# Editing a nanobody against a Fusobacterium PTS subunit IIB

The target is the PTS system mannose/fructose/N-acetylgalactosamine-transporter subunit IIB from Fusobacterium.

Target sequence: MIKFCRIDDKLLHGQIVMAWTRFVGAEHIVVVNDEAAQDQFKKMTLGLAKPAGVGLSVFTVEEAIKKLGAGTKKVIMVVTGNTNDALRLAERISEIKEINYGGIRQKENAQKYGDAVFLDEKDIENSKKILEKGVEINIQQLPTHPIVYLKNLL

Starting nanobody, numbered sequentially rather than by an antibody scheme: QVQLQESGGGLVQPGGSLRLSCSASGSTSSIAGLGWYRQALGKQRELVANIDITDLTYYIDSVKGRFTISRDNAKNMVYLQMNSLKPEDTAVYFCNALAYNRRRPGRGLFYWGQGTQVTVSS

The two are predicted to dock like this:
Amino acid sequence: MIKFCRIDDKLLHGQIVMAWTRFVGAEHIVVVNDEAAQDQFKKMTLGLAKPAGVGLSVFTVEEAIKKLGAGTKKVIMVVTGNTNDALRLAERISEIKEINYGGIRQKENAQKYGDAVFLDEKDIENSKKILEKGVEINIQQLPTHPIVYLKNLL
Amino acid sequence: QVQLQESGGGLVQPGGSLRLSCSASGSTSSIAGLGWYRQALGKQRELVANIDITDLTYYIDSVKGRFTISRDNAKNMVYLQMNSLKPEDTAVYFCNALAYNRRRPGRGLFYWGQGTQVTVSS
């Protein structure tokens, strides 16, 4: 069961991923990133960054669609690195009902939507497409933070 | 299920200090985090600071370096040390608890105290 789906452009970000993993009760983290899935050094680095006692898989977007589309009883936390990949997942995995925008760093021509969430024009286009699929988008860096819904800021 | 009681509010001059305390009771084993929010007159309630069970802290930019959140697990207490207070810190301060929601992992249950007034005026 996919209980949490998050964008973090650092993928596995230190104590933030620890906090979410514990809060969700995640048994397994699925990192979805085409570059990382094809890079053995990045896979090793992600393996060292994962919370202890939690499984890790690193998939391409297409691998994730196949593996997660079949369903599972394990509590799964999905992490991807950008709005384009989040849209690709939301289009193909019906179990994803909500996506947490946790970390999308400042970049050229981006506007601030949260303390750690900066969206450029392409991010906004992708986000609108995600919303059109009936998938909610929330902005919340840590579980203890208030939830802000992106639809209310557009 | 979780009851919160604040104390330590009051009137203070600019540049002064206050220490807020919050006592948690009830189902305290379900608490995943504790924090402080504030609500100034005519404004929405805003997060000030929070701390989780691993002591990971967060502060809004306007209070960084001036406010310190801490907790005492043995006493089920959370504290907010407020230094270098400014008139814009004037608000009702609410203690907040985030509890696990077994029905909806990834979403929490929020509990609130009644609030304590902090007034910073010359």
């Amino acid at each position: 069961m996919i209980k949490f789906c998050r964008i973090d452009d650092k993928l596995l970000h230190g104590q933030i991923v620890m906090a979410w993993t514990r809060f969700v009760g995640a048994e397994h983290i699925v990192v979805v990133n085409d570059e990382a899935a094809q890079d053995q050094f990045k896979k090793m680095t992600l393996g060292l960054a994962k919370p202890a006692g939690v499984g890790l898989s690193v998939f391409t977007v297409e691998e994730a669609i196949k593996k997660l589309g079949a369903g599972t009883k394990k509590v799964i936390m999905v992490v991807t690195g950008n709005t384009n990949d989040a849209l690709r997942l939301a289009e193909r995995i019906s179990e994803i009902k909500e996506i947490n925008y946790g970390g999308i760093r400042q970049k050229e021509n981006a506007q601030k939507y949260g303390d750690a969430v900066f969206l450029d024009e392409k991010d906004i286009e992708n986000s609108k497409k995600i919303l059109e699929k009936g998938v909610e988008i929330n902005i919340q860096q840590l579980p203890t933070h208030p939830i802000v819904y992106l639809k209310n800021l557009l | 299920q979780v009851q919160l009681q604040e104390s330590g509010g009051g009137l203070v001059q600019p540049g002064g200090s206050l220490r807020l305390s919050c006592s948690a009771s009830g189902s305290t084993s379900s608490i995943a985090g504790l924090g402080w929010y504030r609500q100034a007159l005519g404004k929405q309630r805003e997060l000030v600071a929070n701390i989780d069970i691993t002591d990971l802290t967060y502060y809004i930019d306007s209070v960084k370096g001036r406010f310190t959140i801490s907790r005492d697990n043995a006493k089920n207490m959370v504290y907010l040390q407020m230094n270098s207070l400014k008139p814009e810190d004037t608000a009702v301060y609410f203690c907040n608890a985030l509890a696990y929601n077994r029905r909806r992992p990834g979403r929490g249950l929020f509990y609130w105290g009644q609030g304590t007034q902090v007034t910073v005026s010359s």

All structures and effects on binding described here are computer predictions, not measurements.

## Step 1

Q: What does p.Ala32Phe, in the binder's CDR1, do to the starting design?

A: The variant scores far above the start and becomes the current lead. The starting nanobody cannot be placed reliably on the target, whereas Phe32 now nestles among target Ala19, Arg22, Phe23, Pro143 and Thr144. The large nonpolar ring probably anchors the binder by filling the space between a target helix and loop, which alanine's methyl group cannot span.

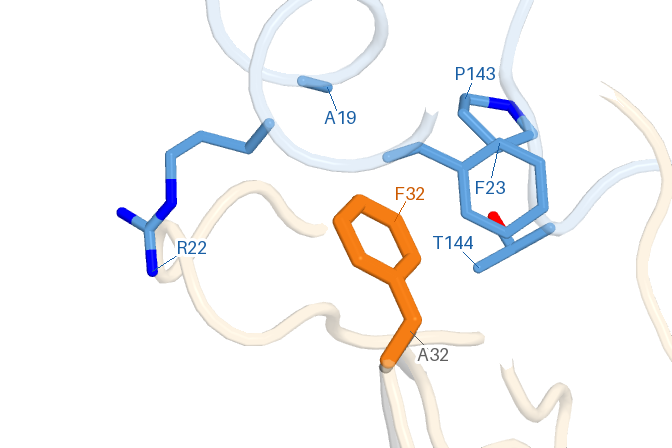
Binder edit p.Ala32Phe, with the old side chain in gray, the new one in orange, and target Ala19, Arg22, Phe23, Pro143 and Thr144 in blue. Each close-up shows one of several predicted models, with close polar atoms joined by dashes; some don't hold up in repeat predictions, and the text doesn't count them.

## Step 2

Q: How does the CDR3 charge reversal p.Arg104Glu fare?

A: It scores about level with the current lead and is not kept. Neither side chain holds a lasting contact with the target, which may be why the charge matters so little.

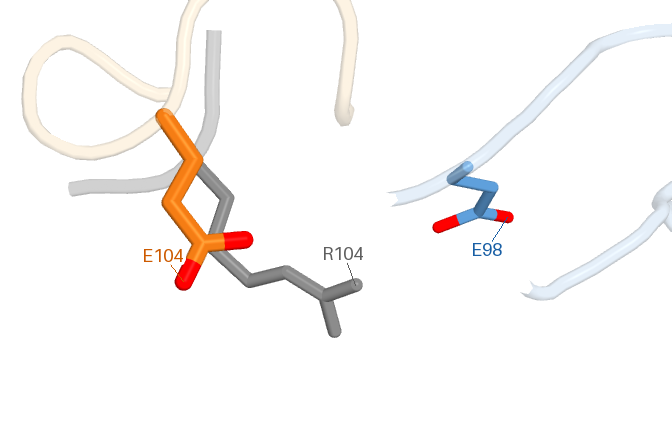
Binder edit p.Arg104Glu, shown with target Glu98.

## Step 3

Q: What comes of p.Leu98Ile/p.Ala99Leu in CDR3?

A: The pair scores above the current lead and is carried forward. Binder Ile98 rests against target Phe23 and Thr144, giving up leucine's contact with Pro143, while residue 99 still only grazes Phe23. Elsewhere, binder Arg107 gains a salt bridge to target Glu136, and binder Phe110 meets target His145. The edits may subtly reposition CDR3, but neither can be credited alone.

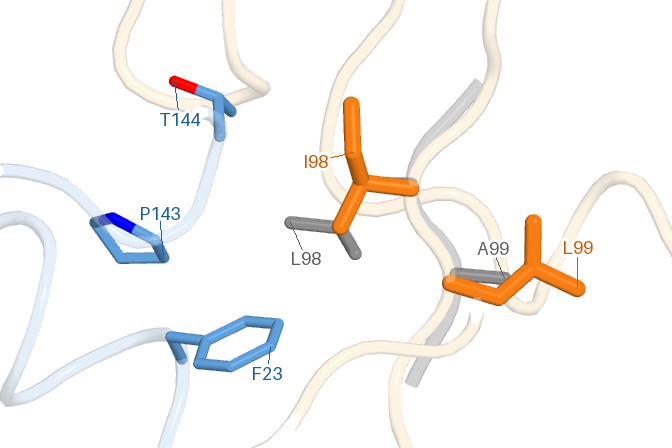
Binder edits p.Leu98Ile/p.Ala99Leu, with target Phe23, Pro143 and Thr144.

## Step 4

Q: What happens when p.Gly106Leu/p.Gly108Arg adds side chains to CDR3?

A: The design scores roughly even with the current lead, so both glycines stay. In place of their faint contacts, Leu106 lies against target Phe4 and Glu98, while Arg108 meets target Phe23 and Ile147 and hydrogen-bonds to the backbone of Pro143 and His145.

Binder Tyr58 picks up target Pro146 but loses its hydrogen bond to Asp115, and binder Tyr37 and Leu47 part from target Pro146 and His145, respectively. The gains and losses plausibly cancel.

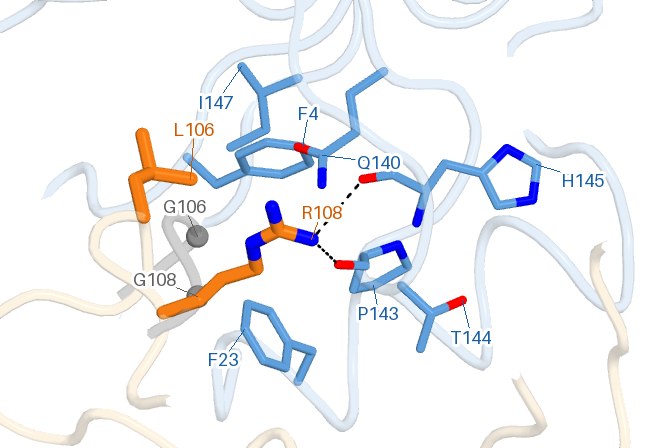
Binder edits p.Gly106Leu/p.Gly108Arg, with target residues including Phe4, Phe23, Pro143, His145 and Ile147.

## Step 5

Q: What is the effect of p.Tyr58Phe, which removes a hydroxyl from CDR2?

A: It scores about the same as the current lead, and Tyr58 remains. The hydrogen bond to target Asp115 disappears, but the ring still leans on target His145. That bond apparently adds little, perhaps because water can satisfy the same polar groups.

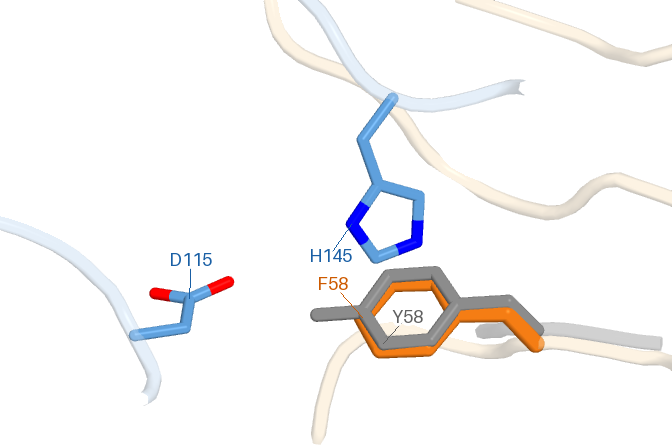
Binder edit p.Tyr58Phe, with target Asp115 and His145.

## Step 6

Q: Where does p.Tyr100Phe/p.Phe110Asn, in CDR3, leave the design?

A: Scoring above the current lead, it takes over. Binder residue 100 sits against target Phe23 with or without its hydroxyl. Asn110 gives up phenylalanine's contact with target His145, and binder Arg107 loses its salt bridge to target Glu136. Both contacts gained in step 3 thus seem dispensable, though their loss does not explain the improvement.

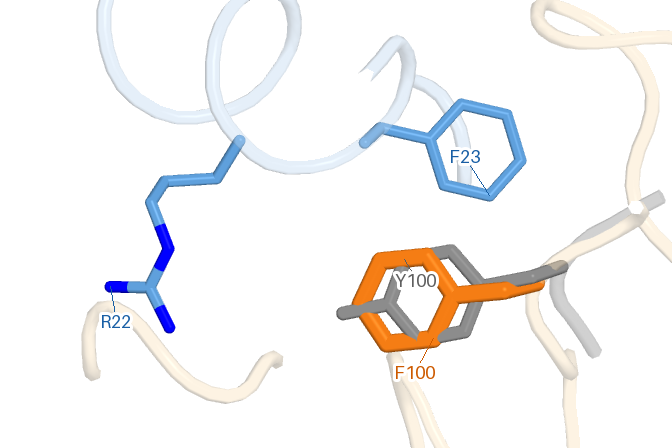
Binder edit p.Tyr100Phe, with target Arg22 and Phe23.

## Step 7

Q: How does the design respond to p.Asp52Pro in CDR2?

A: It scores far below the current lead, and the edit is dropped. Asp52 only brushes target Ala19 and Thr144; proline still brushes Thr144, and binder Leu47 gains contact with target Pro146. These small shifts hardly account for the fall. Aspartate may instead support the shape of CDR2, a role that suits the rigid, nonpolar proline poorly.

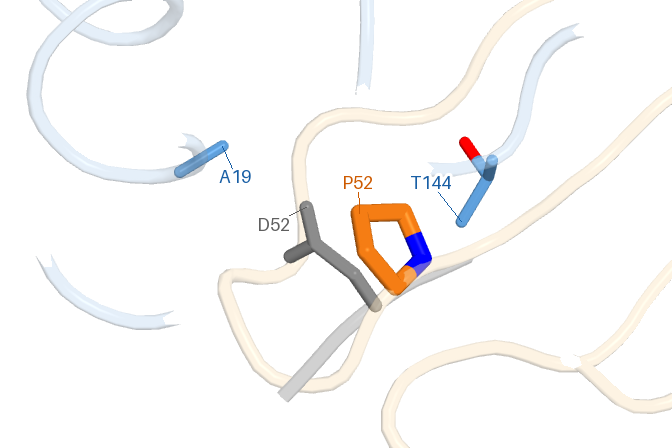
Binder edit p.Asp52Pro, with target Ala19 and Thr144.

## Step 8

Q: What follows from p.Thr54Trp/p.Leu56Gln, also in CDR2?

A: This pair scores far below the current lead and is discarded. Beforehand, Thr54 rests on target Arg22 and Leu56 on target Gln15 and Leu142; afterward, the binder has no dependable placement. Tryptophan could be too bulky, or glutamine too polar for leucine's site, but the effects cannot be separated.

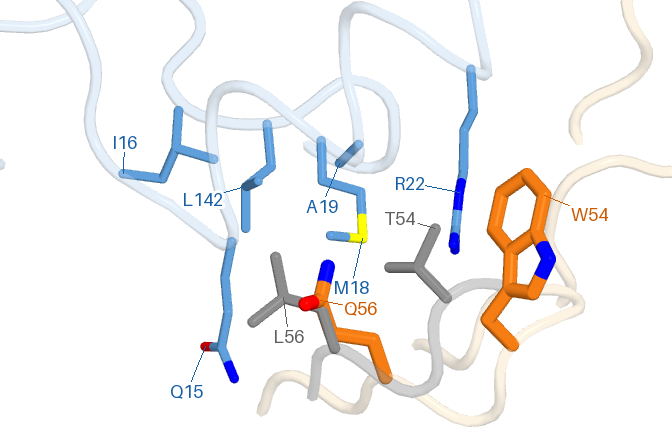
Binder edits p.Thr54Trp/p.Leu56Gln, with target Gln15, Ile16, Met18, Ala19, Arg22 and Leu142.

## Step 9

Q: How does p.Asp52Met/p.Ile98Leu/p.Pro105Asp, spanning CDR2 and CDR3, compare?

A: It scores below the current lead, which stays. Met52 reaches target Leu142 and Thr144, and Leu98 regains target Pro143. Asp105, however, trades proline's packing against target Lys3 and Val24 for a glancing contact with the like-charged target Glu98.

Binder Leu47 and Phe100 also gain target Pro146 and Arg22, respectively, and binder Asn101 hydrogen-bonds to target Lys3. Losing binder Asp52 or Pro105 may outweigh all these additions.

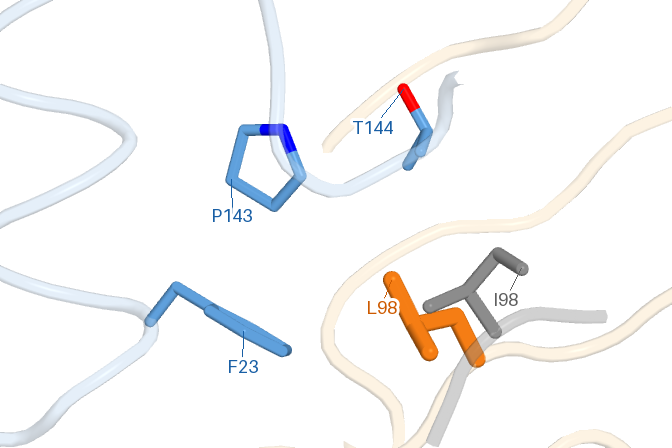
Binder edit p.Ile98Leu, with target Phe23, Pro143 and Thr144.

## Step 10

Q: What do the nonpolar CDR2 swaps p.Ile53Phe/p.Leu56Met bring?

A: The result scores far below the current lead and is set aside. Residue 53 still meets target Arg22, and residue 56 still meets target Gln15 and Leu142. Binder Leu47 gains target Pro146, but binder Phe32 loses target Arg22. The new ring might draw that arginine away, or methionine might fit less snugly than leucine.

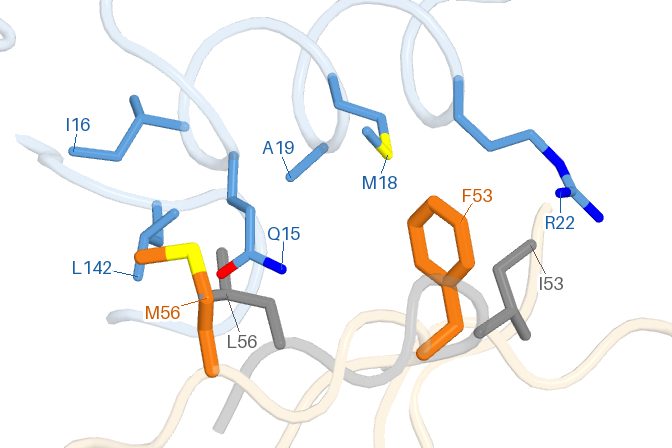
Binder edits p.Ile53Phe/p.Leu56Met, with target residues including Gln15, Arg22 and Leu142.

## Step 11

Q: What is the outcome of p.Leu56Ile/p.Tyr58Arg/p.Phe100Leu, across CDR2 and CDR3?

A: Together they score far below the current lead, and none is kept. Ile56 and Leu100 retain their predecessors' partners. Arg58 forms a salt bridge with target Asp115 and adds a hydrogen bond to its packing with His145, while binder Asn50 loses a hydrogen bond to target Thr144. Altered side-chain shapes may cost more than the new charge pair returns.

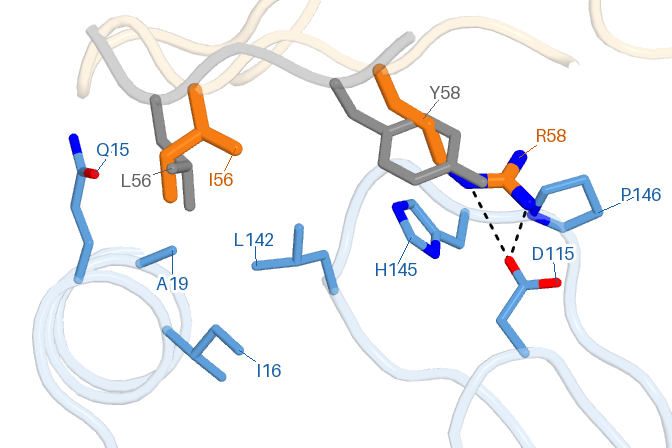
Binder edits p.Leu56Ile/p.Tyr58Arg, with target residues including Gln15, Asp115, Leu142 and His145.

## Step 12

Q: With the other accepted edits in place, what does p.Phe32Ala do in CDR1?

A: The reversal scores far below the current lead, so Phe32 stays. Alanine keeps contact with target Phe23 but no longer reaches Ala19, Arg22, Pro143 or Thr144. Like step 1, this isolates the position and supports reading the ring as an anchor.

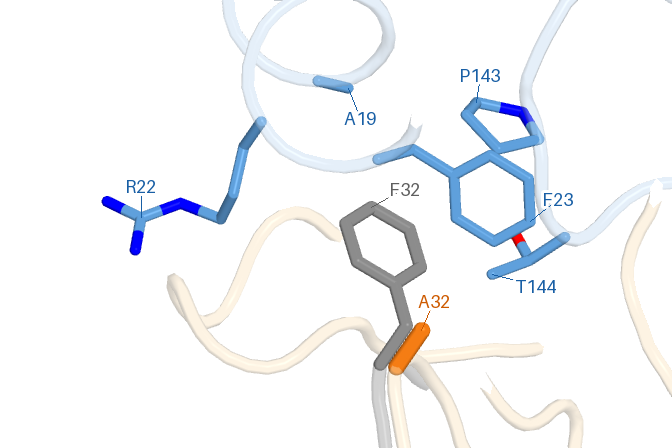
Binder edit p.Phe32Ala, with target Ala19, Arg22, Phe23, Pro143 and Thr144.

## Step 13

Q: How does p.Tyr58Gly in CDR2 turn out?

A: It scores below the current lead and is not adopted. Glycine loses both the hydrogen bond to target Asp115 and the packing with His145, and binder Phe32 slips from target Arg22. Since phenylalanine is tolerated in step 5, the ring probably matters more than the hydroxyl, although glycine may also loosen the backbone.

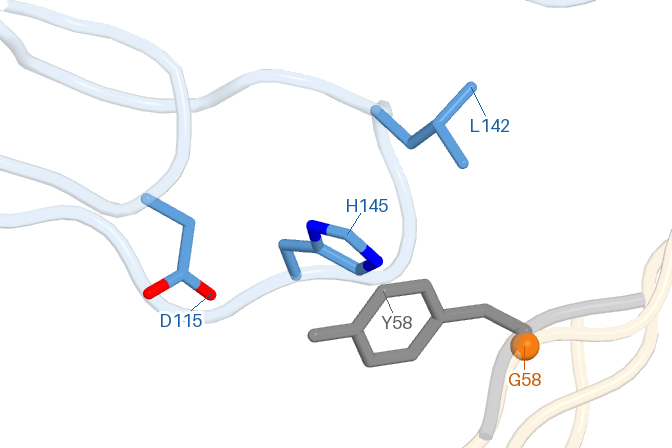
Binder edit p.Tyr58Gly, with target Asp115, Leu142 and His145.

## Step 14

Q: What happens with p.Asn50Pro/p.Asp55Gly/p.Arg107Lys, in CDR2 and CDR3?

A: The combination scores above the current lead and replaces it. Pro50 stays against target Thr144 without asparagine's hydrogen bonds, and residue 55 has no persistent target contact either way. Lys107 does what arginine did, pairing its charge with target Glu98, lying along Ile147 and hydrogen-bonding to Tyr149.

No new contact explains the gain. Proline and glycine might favor a suitable CDR2 conformation, but no edit is tested alone.

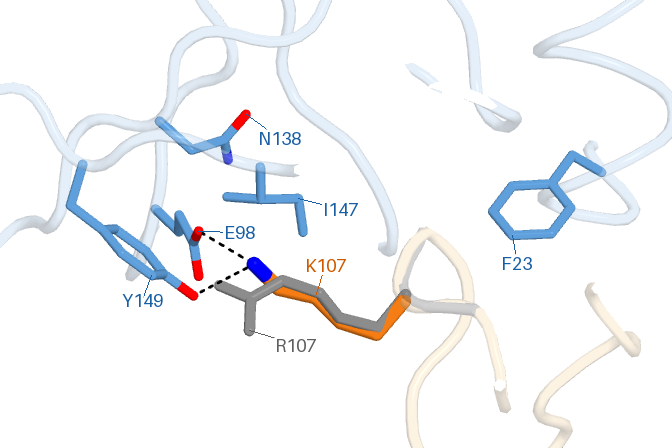
Binder edit p.Arg107Lys, with target Phe23, Glu98, Asn138, Ile147 and Tyr149.

## Step 15

Q: Where does p.Leu56Asp/p.Gly106Asp/p.Lys107Arg, in the same loops, land?

A: It scores below the current lead and goes no further. Asp56 loses target Leu142 and only skims Gln15, while binder Thr54 loses target Arg22. Asp106 meets target Phe4 but brings negative charge close to target Glu98. Arg107 keeps lysine's contacts, and binder Arg104 gains a salt bridge to that same glutamate. The aspartates are the likelier cause, through lost packing or repulsion.

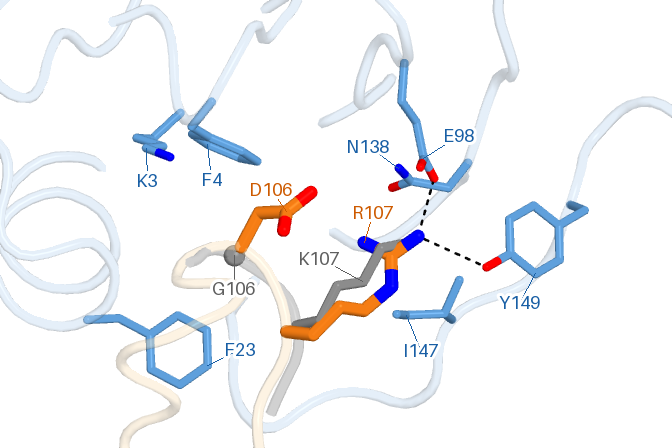
Binder edits p.Gly106Asp/p.Lys107Arg, with target residues including Phe4, Glu98, Ile147 and Tyr149.

## Step 16

Q: What do the larger side chains of p.Pro50Leu/p.Leu56Phe do in CDR2?

A: The variant scores far below the current lead, which is retained. Leu50 adds target His145 to the existing Thr144 contact, and Phe56 keeps target Gln15 and Leu142. The contacts leave the drop unexplained; crowding or the loss of proline's rigidity is possible.

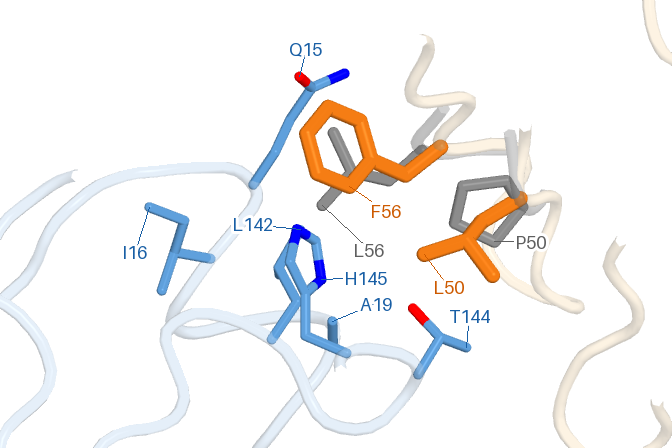
Binder edits p.Pro50Leu/p.Leu56Phe, with target residues including Gln15, Leu142, Thr144 and His145.

## Step 17

Q: How does p.Leu56Phe/p.Pro105Gly, in CDR2 and CDR3, fare?

A: It scores below the current lead and is not kept. Phe56 adds target Ile16 to leucine's partners, while Gly105 loses target Val24 and scarcely reaches Lys3. Target Arg22 gains binder Phe100 but loses binder Ile53, and binder Asn101 settles against target Phe23 with a hydrogen bond between their backbones. A looser CDR3 or an oversized residue 56 could be responsible.

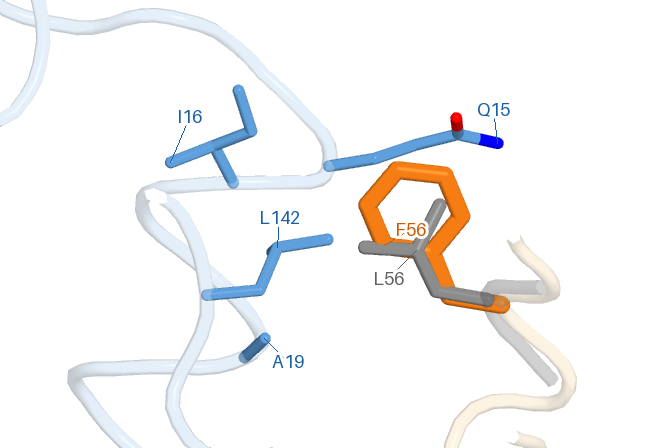
Binder edit p.Leu56Phe, with target Gln15, Ile16, Ala19 and Leu142.

## The resulting design

The best design overall comes from step 14 and carries p.Ala32Phe/p.Asn50Pro/p.Asp55Gly/p.Leu98Ile/p.Ala99Leu/p.Tyr100Phe/p.Arg107Lys/p.Phe110Asn. It scores far above the start, and its interface is predicted with confidence.

Final sequence: QVQLQESGGGLVQPGGSLRLSCSASGSTSSIFGLGWYRQALGKQRELVAPIDITGLTYYIDSVKGRFTISRDNAKNMVYLQMNSLKPEDTAVYFCNAILFNRRRPGKGLNYWGQGTQVTVSS

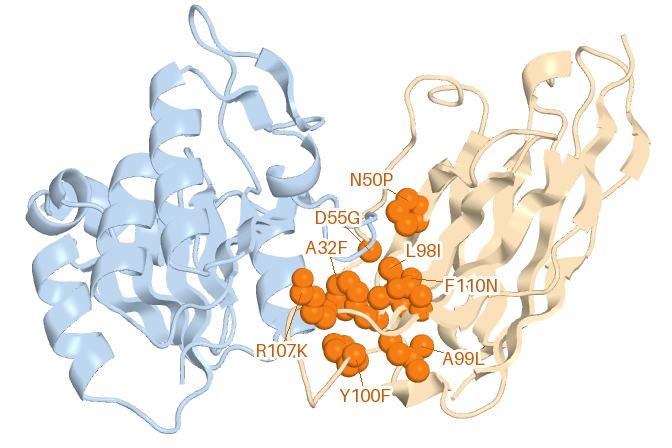
The final complex, with the target in pale blue, the binder in pale orange and side chains that differ from the start as orange spheres.

## What this target wants from a binder

Above all, the predictions favor a large nonpolar ring at binder position 32, between the target helix bearing Phe23 and the loop bearing Thr144. Binder Pro50, Ile98 and Phe100 extend the nonpolar packing over this patch. At binder position 58, they favor an aromatic ring against target His145, with the hydroxyl optional.

In CDR2, the favored design keeps Ile53 and Thr54 against target Arg22, and Leu56 against target Gln15 and Leu142. In CDR3, it keeps Pro105 against target Lys3 and Val24, and a positive side chain at 107 beside target Glu98. Every variant replacing binder Leu56 or Pro105 scores below its lead, though always with other edits present.

The predictions argue against proline at binder position 52 and against stripping the ring from 32 or 58. Less certainly, they disfavor extra bulk at 50, 53 and 54, and acidic residues at 105 and 106, near target Glu98. Added salt bridges and hydrogen bonds do not reliably improve predicted binding; preserving the fit around binder Phe32 appears to matter more.